User: This nanobody is designed against an acetaldehyde dehydrogenase from Burkholderiales. How does it sit?

Target: MTSTREAVVATPHALRVIGELQQRHGALMFYQSHGCCDGSTPMCFVQGEMGLNASDVLLGQIGGVPFYASEAQAEYLQATQLVIDVGQGSLGTFSLEDADGLHFKALSRLWPEPEALPEAQPPRG

Starting nanobody: QVQLQESGGGLVQAGGSLRLSCAASGYNVEDSNMGWYRQAPGKEREFVAAIMKKDLLLYADSVKGRFTISRDNAKNTVYLQMNSLKPEDTAVYYCAATDPGDRKQRYWGQGTQVTVSS

Predicted structure:
């Protein structure tokens, strides 16, 4: 973790896979849409291979690769940190790691509580 | 309406060849990522090959060197040439595509059976 609060981070395994894909393919991009079933799987493409909608949101970067999400997914994730990991098996998303028999996957966790603030408001009765 | 129609499946002896075709209507194959997945009975669907919008070709390790994906933009069709077929290639083969502008739109054909006898 860096010293700043990040909306999306990656495990060491995911960072290694990202590095291998960058070496093989050059500049990359990540995208995660809101959906049921397999629609919420993060996907990795060559930068520019996938067009972005005007409503898509840049959540941050992992391994130096921009990570985008649909507006609906970004709203769903407001209170959580997204952690990107790697699993075995291809999920049929046309993500670049599909050909290696792998898939990126996302886990959500609560962000740490913000630093305590001074009590400035009166108690409610 | 977007439709994908597979053809070219069938029964073939091990070592033989088949060519699958996926004819698209309702969008331009040149503008999308297209490819093939397959599913054997009792197994999960697995990636076979893809031709990406910018002509990047991807293959599963199990088919590399034996299968070739290609695109004919004039016929709005994607092909999978399958050579040196093995019994483990037996599966229903599905053509798939994604819309380059709407990444949650995924289109699948109904599948074509490939059976490789020993």

Model: All structures and binding effects here come from computation, not measurement. Numbering is sequential along each chain, not an antibody scheme.

The binder's N33, Y37, A50, M52, A96 and T98 surround the target's F94. Framework residues Y37 and F47 meet target D98, CDR2 lies against target E49 and L96, and R103 in CDR3 forms a salt bridge with target D56.

User: What does G35->E do?

Model: It is predicted to weaken binding greatly. This CDR1 glycine grazes target F94, and with glutamate no reliable pose emerges. A charge probably fits poorly beside that ring.

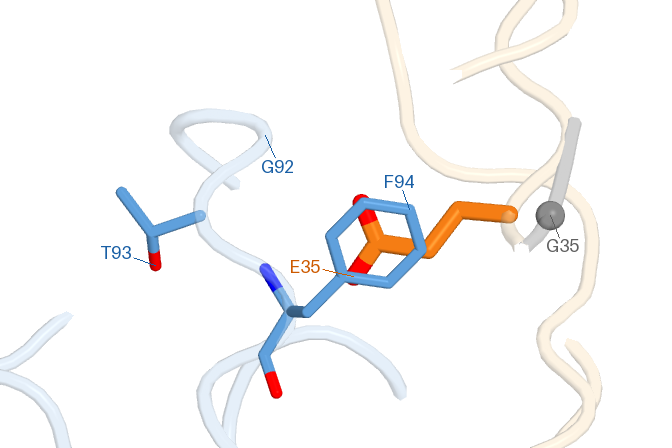
G35->E overlaid on the parent's pose near target G92, T93 and F94, with the old side chain gray, the new orange and the target blue. Only one of the repeated predictions is pictured each time, with dashes for its possible hydrogen bonds; the discussion ignores those that don't recur across predictions.

User: And G35->T?

Model: Another large predicted loss, again without a dependable pose. Threonine is uncharged, so lack of room may explain both results.

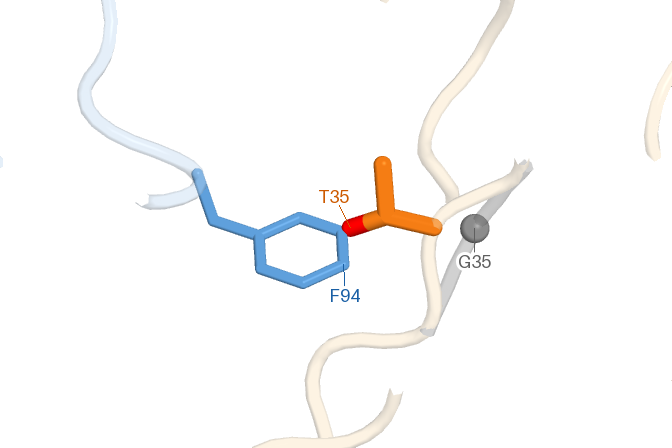
G35->T overlaid on the parent's pose beside target F94.

User: What about K54->L in CDR2?

Model: Predicted affinity increases, and this candidate becomes the parent. Lysine only rests against target E49, with no salt bridge. Leucine keeps that contact and adds a hydrogen bond from its own backbone, perhaps by letting the loop settle closer.

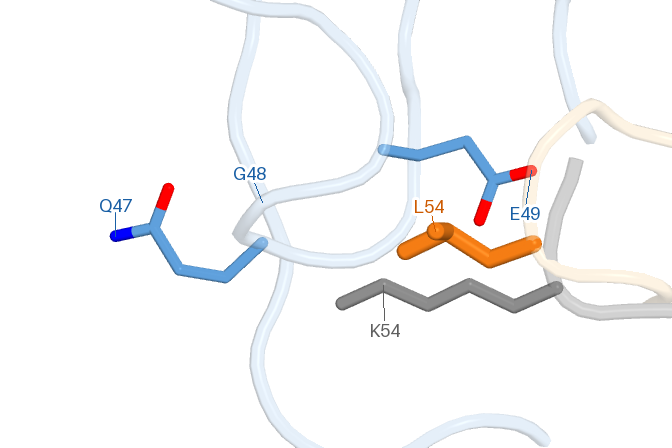
K54->L with target Q47, G48 and E49.

User: M52->Y + R103->G?

Model: The pair is predicted to be helpful and is carried forward. Methionine lies against target F45 and F94, whereas tyrosine spans E49, F94 and L96 and hydrogen-bonds to the F94 backbone. Glycine gives up arginine's bonds to target Y31, G51 and D56. The tyrosine looks useful, but neither mutation is tested alone.

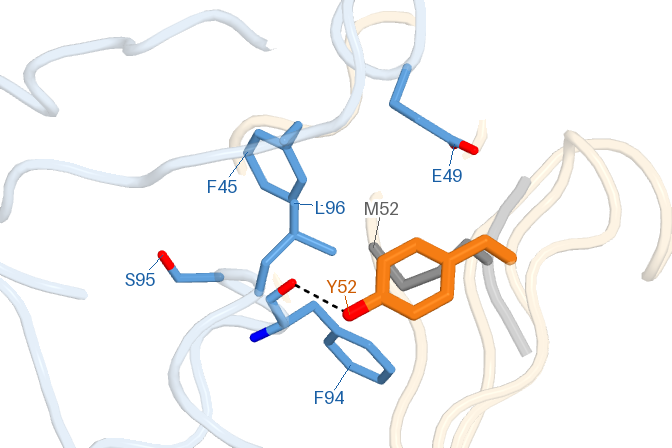
M52->Y among target F45, E49, F94, S95 and L96.

User: How does A50->Y fare?

Model: It brings a large predicted loss. The CDR2 alanine touches target F94, and with tyrosine in this parent the complex cannot be placed confidently, leaving the cause unclear.

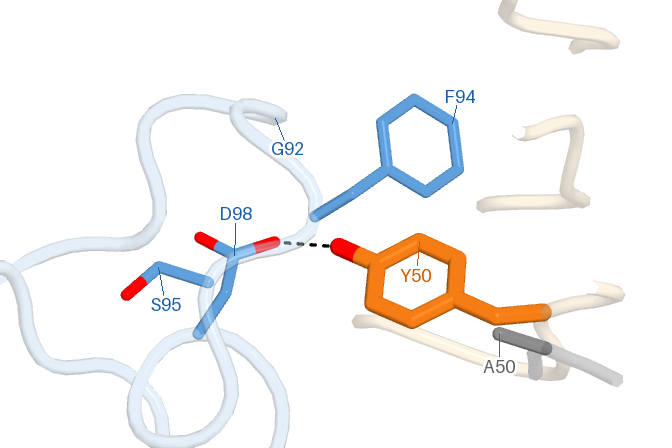
A50->Y near target G92, F94, S95 and D98.

User: Q105->P, in CDR3?

Model: Predicted affinity decreases sharply, and the pose becomes uncertain. The glutamine has no lasting target contact, so proline may act by distorting the loop's backbone.

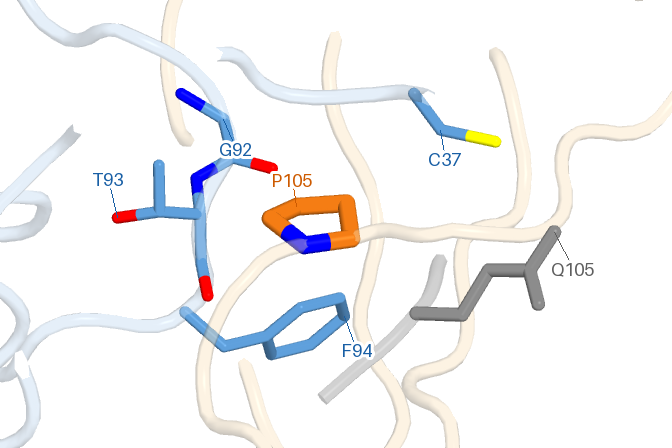
Q105->P overlaid on the parent's pose near target G92, T93 and F94.

User: And K104->R + Q105->P?

Model: This is predicted to be very harmful, with no trustworthy pose. In the parent, binder K104 bonds to target Y31 and D56, much as R103 does in the starting design. Proline alone gives a similar loss, so arginine's effect is unknown.

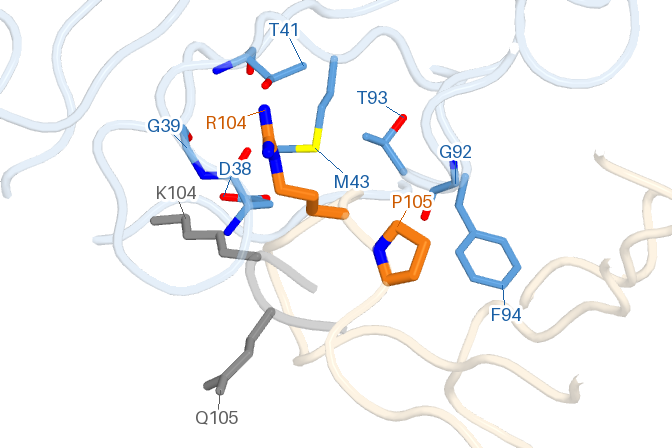
K104->R + Q105->P overlaid on the parent's pose near target D38, T41, M43 and F94.

User: What happens with M34->W in CDR1?

Model: Binding is predicted to weaken considerably. Either residue only brushes target F94, but binder Y37, Y52 and L58 lose packing on target F94, E49 and A99 respectively, despite new CDR3 contacts. This position usually faces the nanobody's core, so extra bulk may shift the binding face.

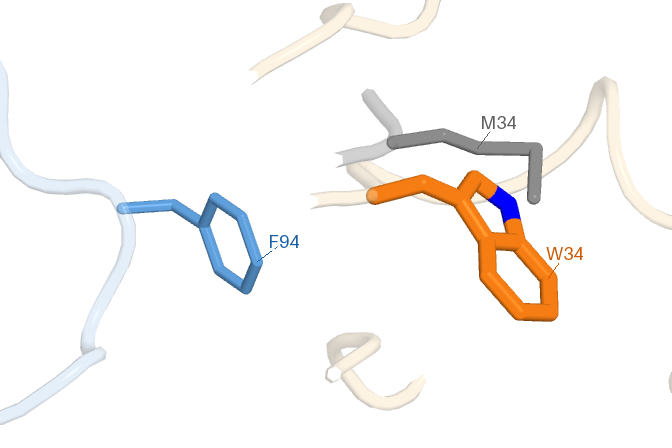
M34->W beside target F94.

User: N33->W + K53->N + R106->S?

Model: Together they give a large predicted loss and no convincing pose. In the parent, binder N33 touches target F94, K53 bonds to the target's E49 backbone, and R106 lies on target T93 and F94. Any of the changes could be responsible.

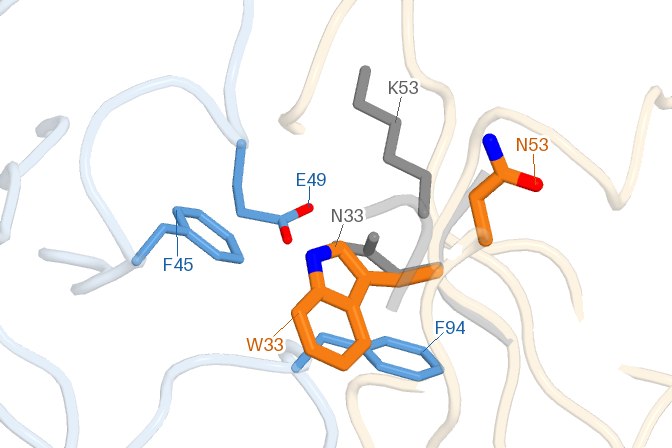
N33->W + K53->N overlaid on the parent's pose near target F45, E49 and F94.

User: What about A50->Y + L56->T + G101->N?

Model: This is a predicted gain and becomes the parent. Binder Y50 keeps alanine's contact with target F94 and adds hydrogen bonds to the F94 backbone and to D98, which binder Y37 releases. Position 56 trades packing on target H25 for hydrogen bonds to E49, while binder N101 just skims target N53. Since A50->Y alone is a predicted loss, the tyrosine seems to depend on one or both companions.

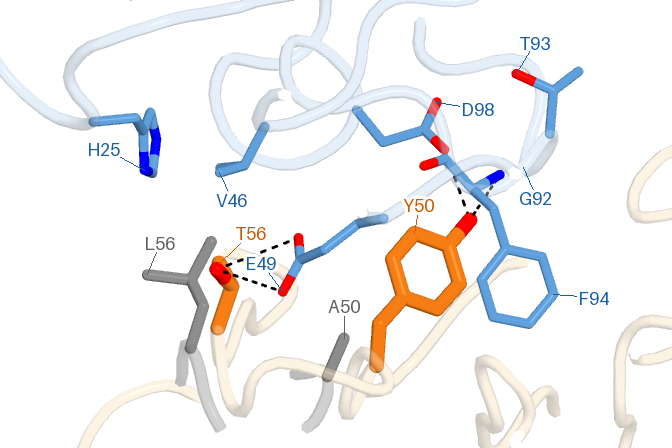
A50->Y + L56->T with target H25, E49, F94 and D98.

User: T98->Y in CDR3?

Model: It is predicted to strengthen binding, and the parent now includes it. Threonine reaches only target F94, while tyrosine also covers M43, F45 and M50, probably burying more of that hydrophobic patch. Binder P100 gains packing on target M50, and K104 bonds to target G51 and N53.

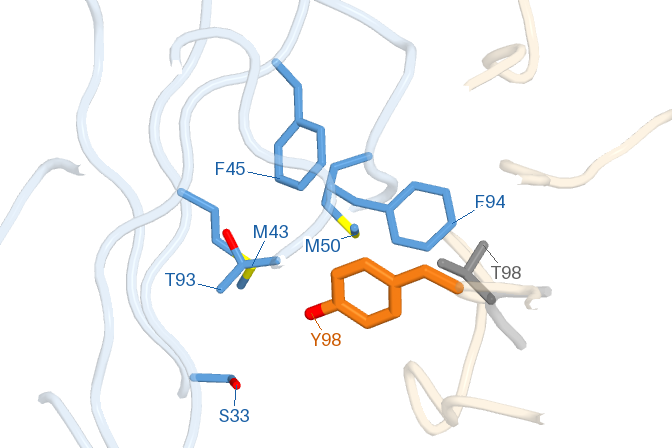
T98->Y with target M43, F45, M50 and F94.

User: Y50->H + L54->K + L58->F?

Model: Predicted affinity decreases steeply, with no reliable pose. These CDR2 positions hold target F94 and D98, G48 and E49, and L96 and A99 respectively. Lysine undoes an earlier predicted gain, but this candidate cannot apportion the blame.

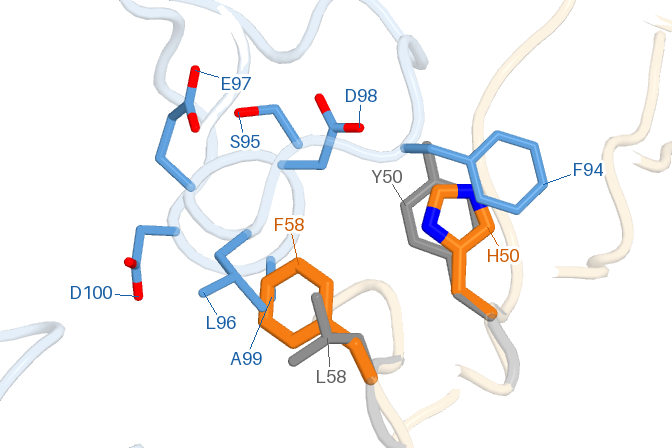
Y50->H + L58->F overlaid on the parent's pose near target F94, L96, D98 and A99.

User: Y52->R + Y98->F + N101->K?

Model: The combination is predicted to be very harmful. Arginine makes a salt bridge with target E49 and retains the backbone bond to F94, but loses packing on F94 and L96. Binder F98 keeps tyrosine's contacts, and K101 only grazes target G51. Binder N33 and Y37 also lose contacts. Lost aromatic packing is a plausible cause, though not an isolated one.

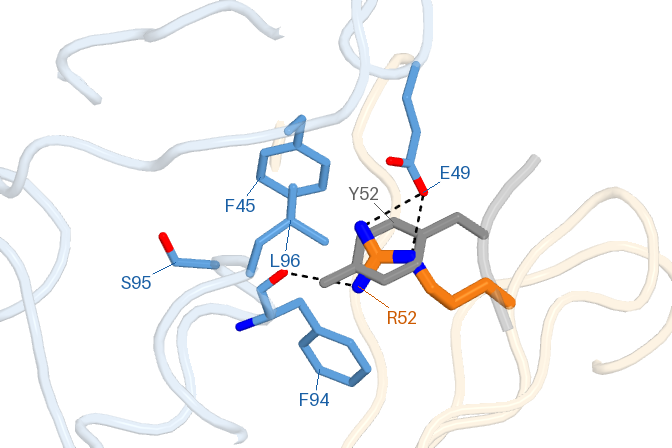
Y52->R among target F45, E49, F94 and L96.

User: What does L54->G do?

Model: It is a predicted loss. The backbone bond to target E49 survives, but leucine's packing on G48 and E49 goes, as does binder Y98's contact with target F45. The side chain seems to contribute, through packing or by steadying the loop.

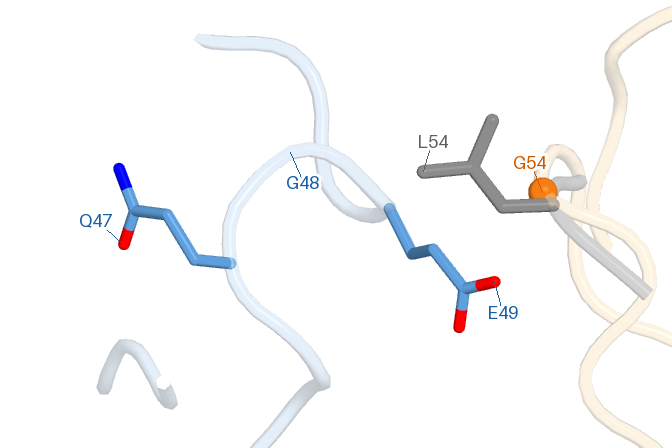
L54->G with target Q47, G48 and E49.

User: Y50->L + Y52->H?

Model: Binding is predicted to weaken greatly, and the pose is uncertain. Both binder tyrosines pack against target F94 and bond to its backbone, and the shorter replacements probably cannot reproduce that arrangement.

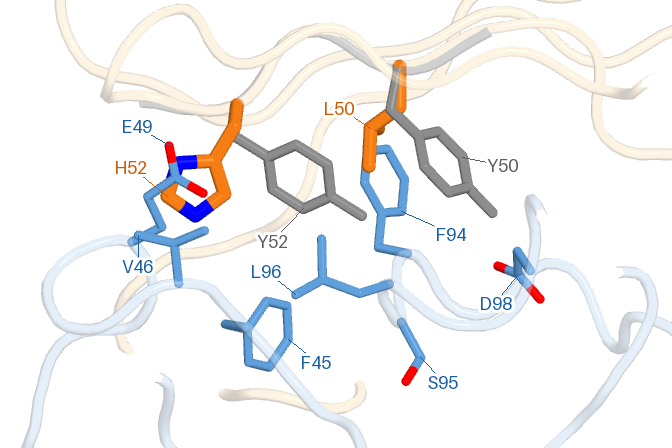
Y50->L + Y52->H overlaid on the parent's pose near target F45, E49, F94 and D98.

User: And Y50->F?

Model: The predicted loss is large. Phenylalanine still touches target F94, but the hydrogen bonds to its backbone and to D98 vanish, and nearby packing loosens. Binder Y37 regains its bond to target D98, apparently without compensating. Only a hydroxyl is removed, which suggests that group anchors this region.

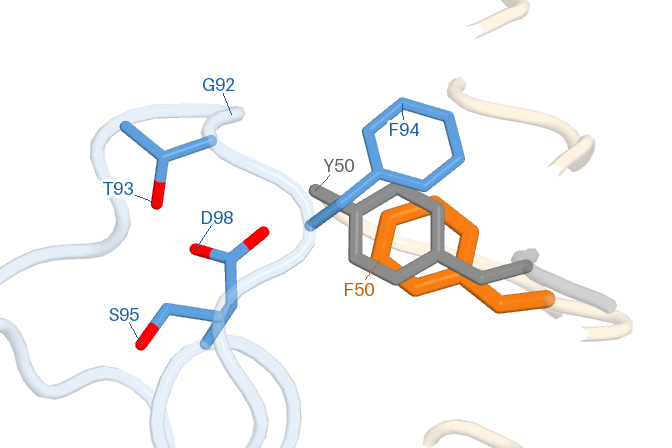
Y50->F near target G92, F94, S95 and D98.

User: How about L58->F?

Model: It is predicted to be strongly harmful, leaving no dependable pose. Leucine nestles against target L96 and A99, where a rigid ring may be too large. This could also account for the earlier candidate containing it.

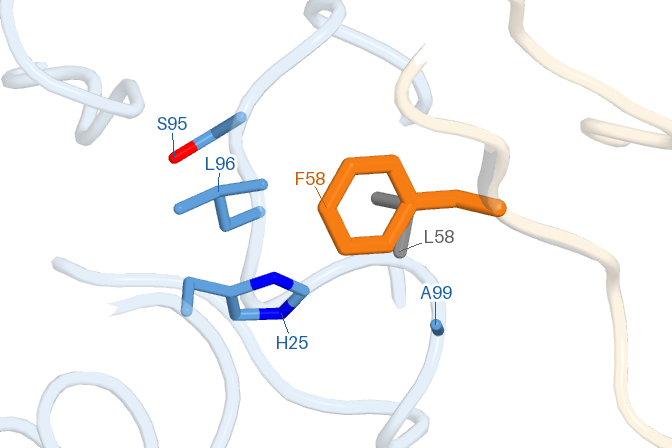
L58->F overlaid on the parent's pose near target H25, L96 and A99.

User: And L58->M?

Model: Predicted affinity decreases, though less than with phenylalanine. Methionine keeps the contacts with target L96 and A99, while binder K104 loses its salt bridge to target D56. The local contacts do not explain that distant change.

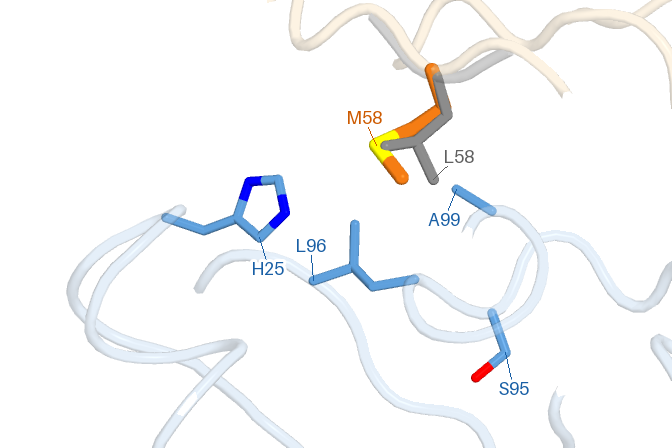
L58->M near target H25, L96 and A99.

User: Which design is best overall, and what does this target want?

Model: The best carries A50->Y + M52->Y + K54->L + L56->T + T98->Y + G101->N + R103->G. Its modelled interface is confident, and it is predicted to bind far better than the start.

Final nanobody: QVQLQESGGGLVQAGGSLRLSCAASGYNVEDSNMGWYRQAPGKEREFVAYIYKLDTLLYADSVKGRFTISRDNAKNTVYLQMNSLKPEDTAVYYCAAYDPNDGKQRYWGQGTQVTVSS

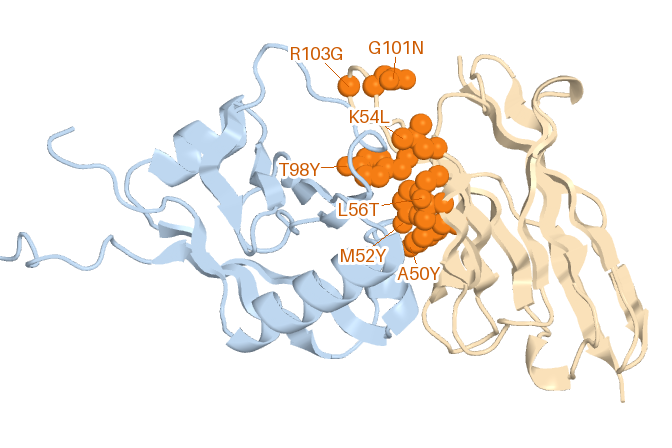
The whole final complex, with the target pale blue, the binder pale orange and side chains that differ from the start as orange spheres.

The predictions favor surrounding target F94 with aromatic side chains. Tyrosines at binder positions 50 and 52 pack on it and bond to its backbone, with Y50's hydroxyl also reaching target D98. A large ring at binder position 98 covers target M43, F45 and M50.

Around that center, they favor binder leucines at 54, against target G48 and E49, and at 58, against target L96 and A99. Binder T56 hydrogen-bonds to target E49, framework Y37 and F47 meet target G92 and D98, and K104 pairs with target D56, although their individual contributions are untested.

The predictions argue against replacing binder G35 with larger residues, tryptophan at 34, proline at 105, a ring at 58 and removing Y50's hydroxyl. They also favor judging mutations in context, since tyrosine at 50 is a predicted loss when introduced alone yet becomes central alongside its companions.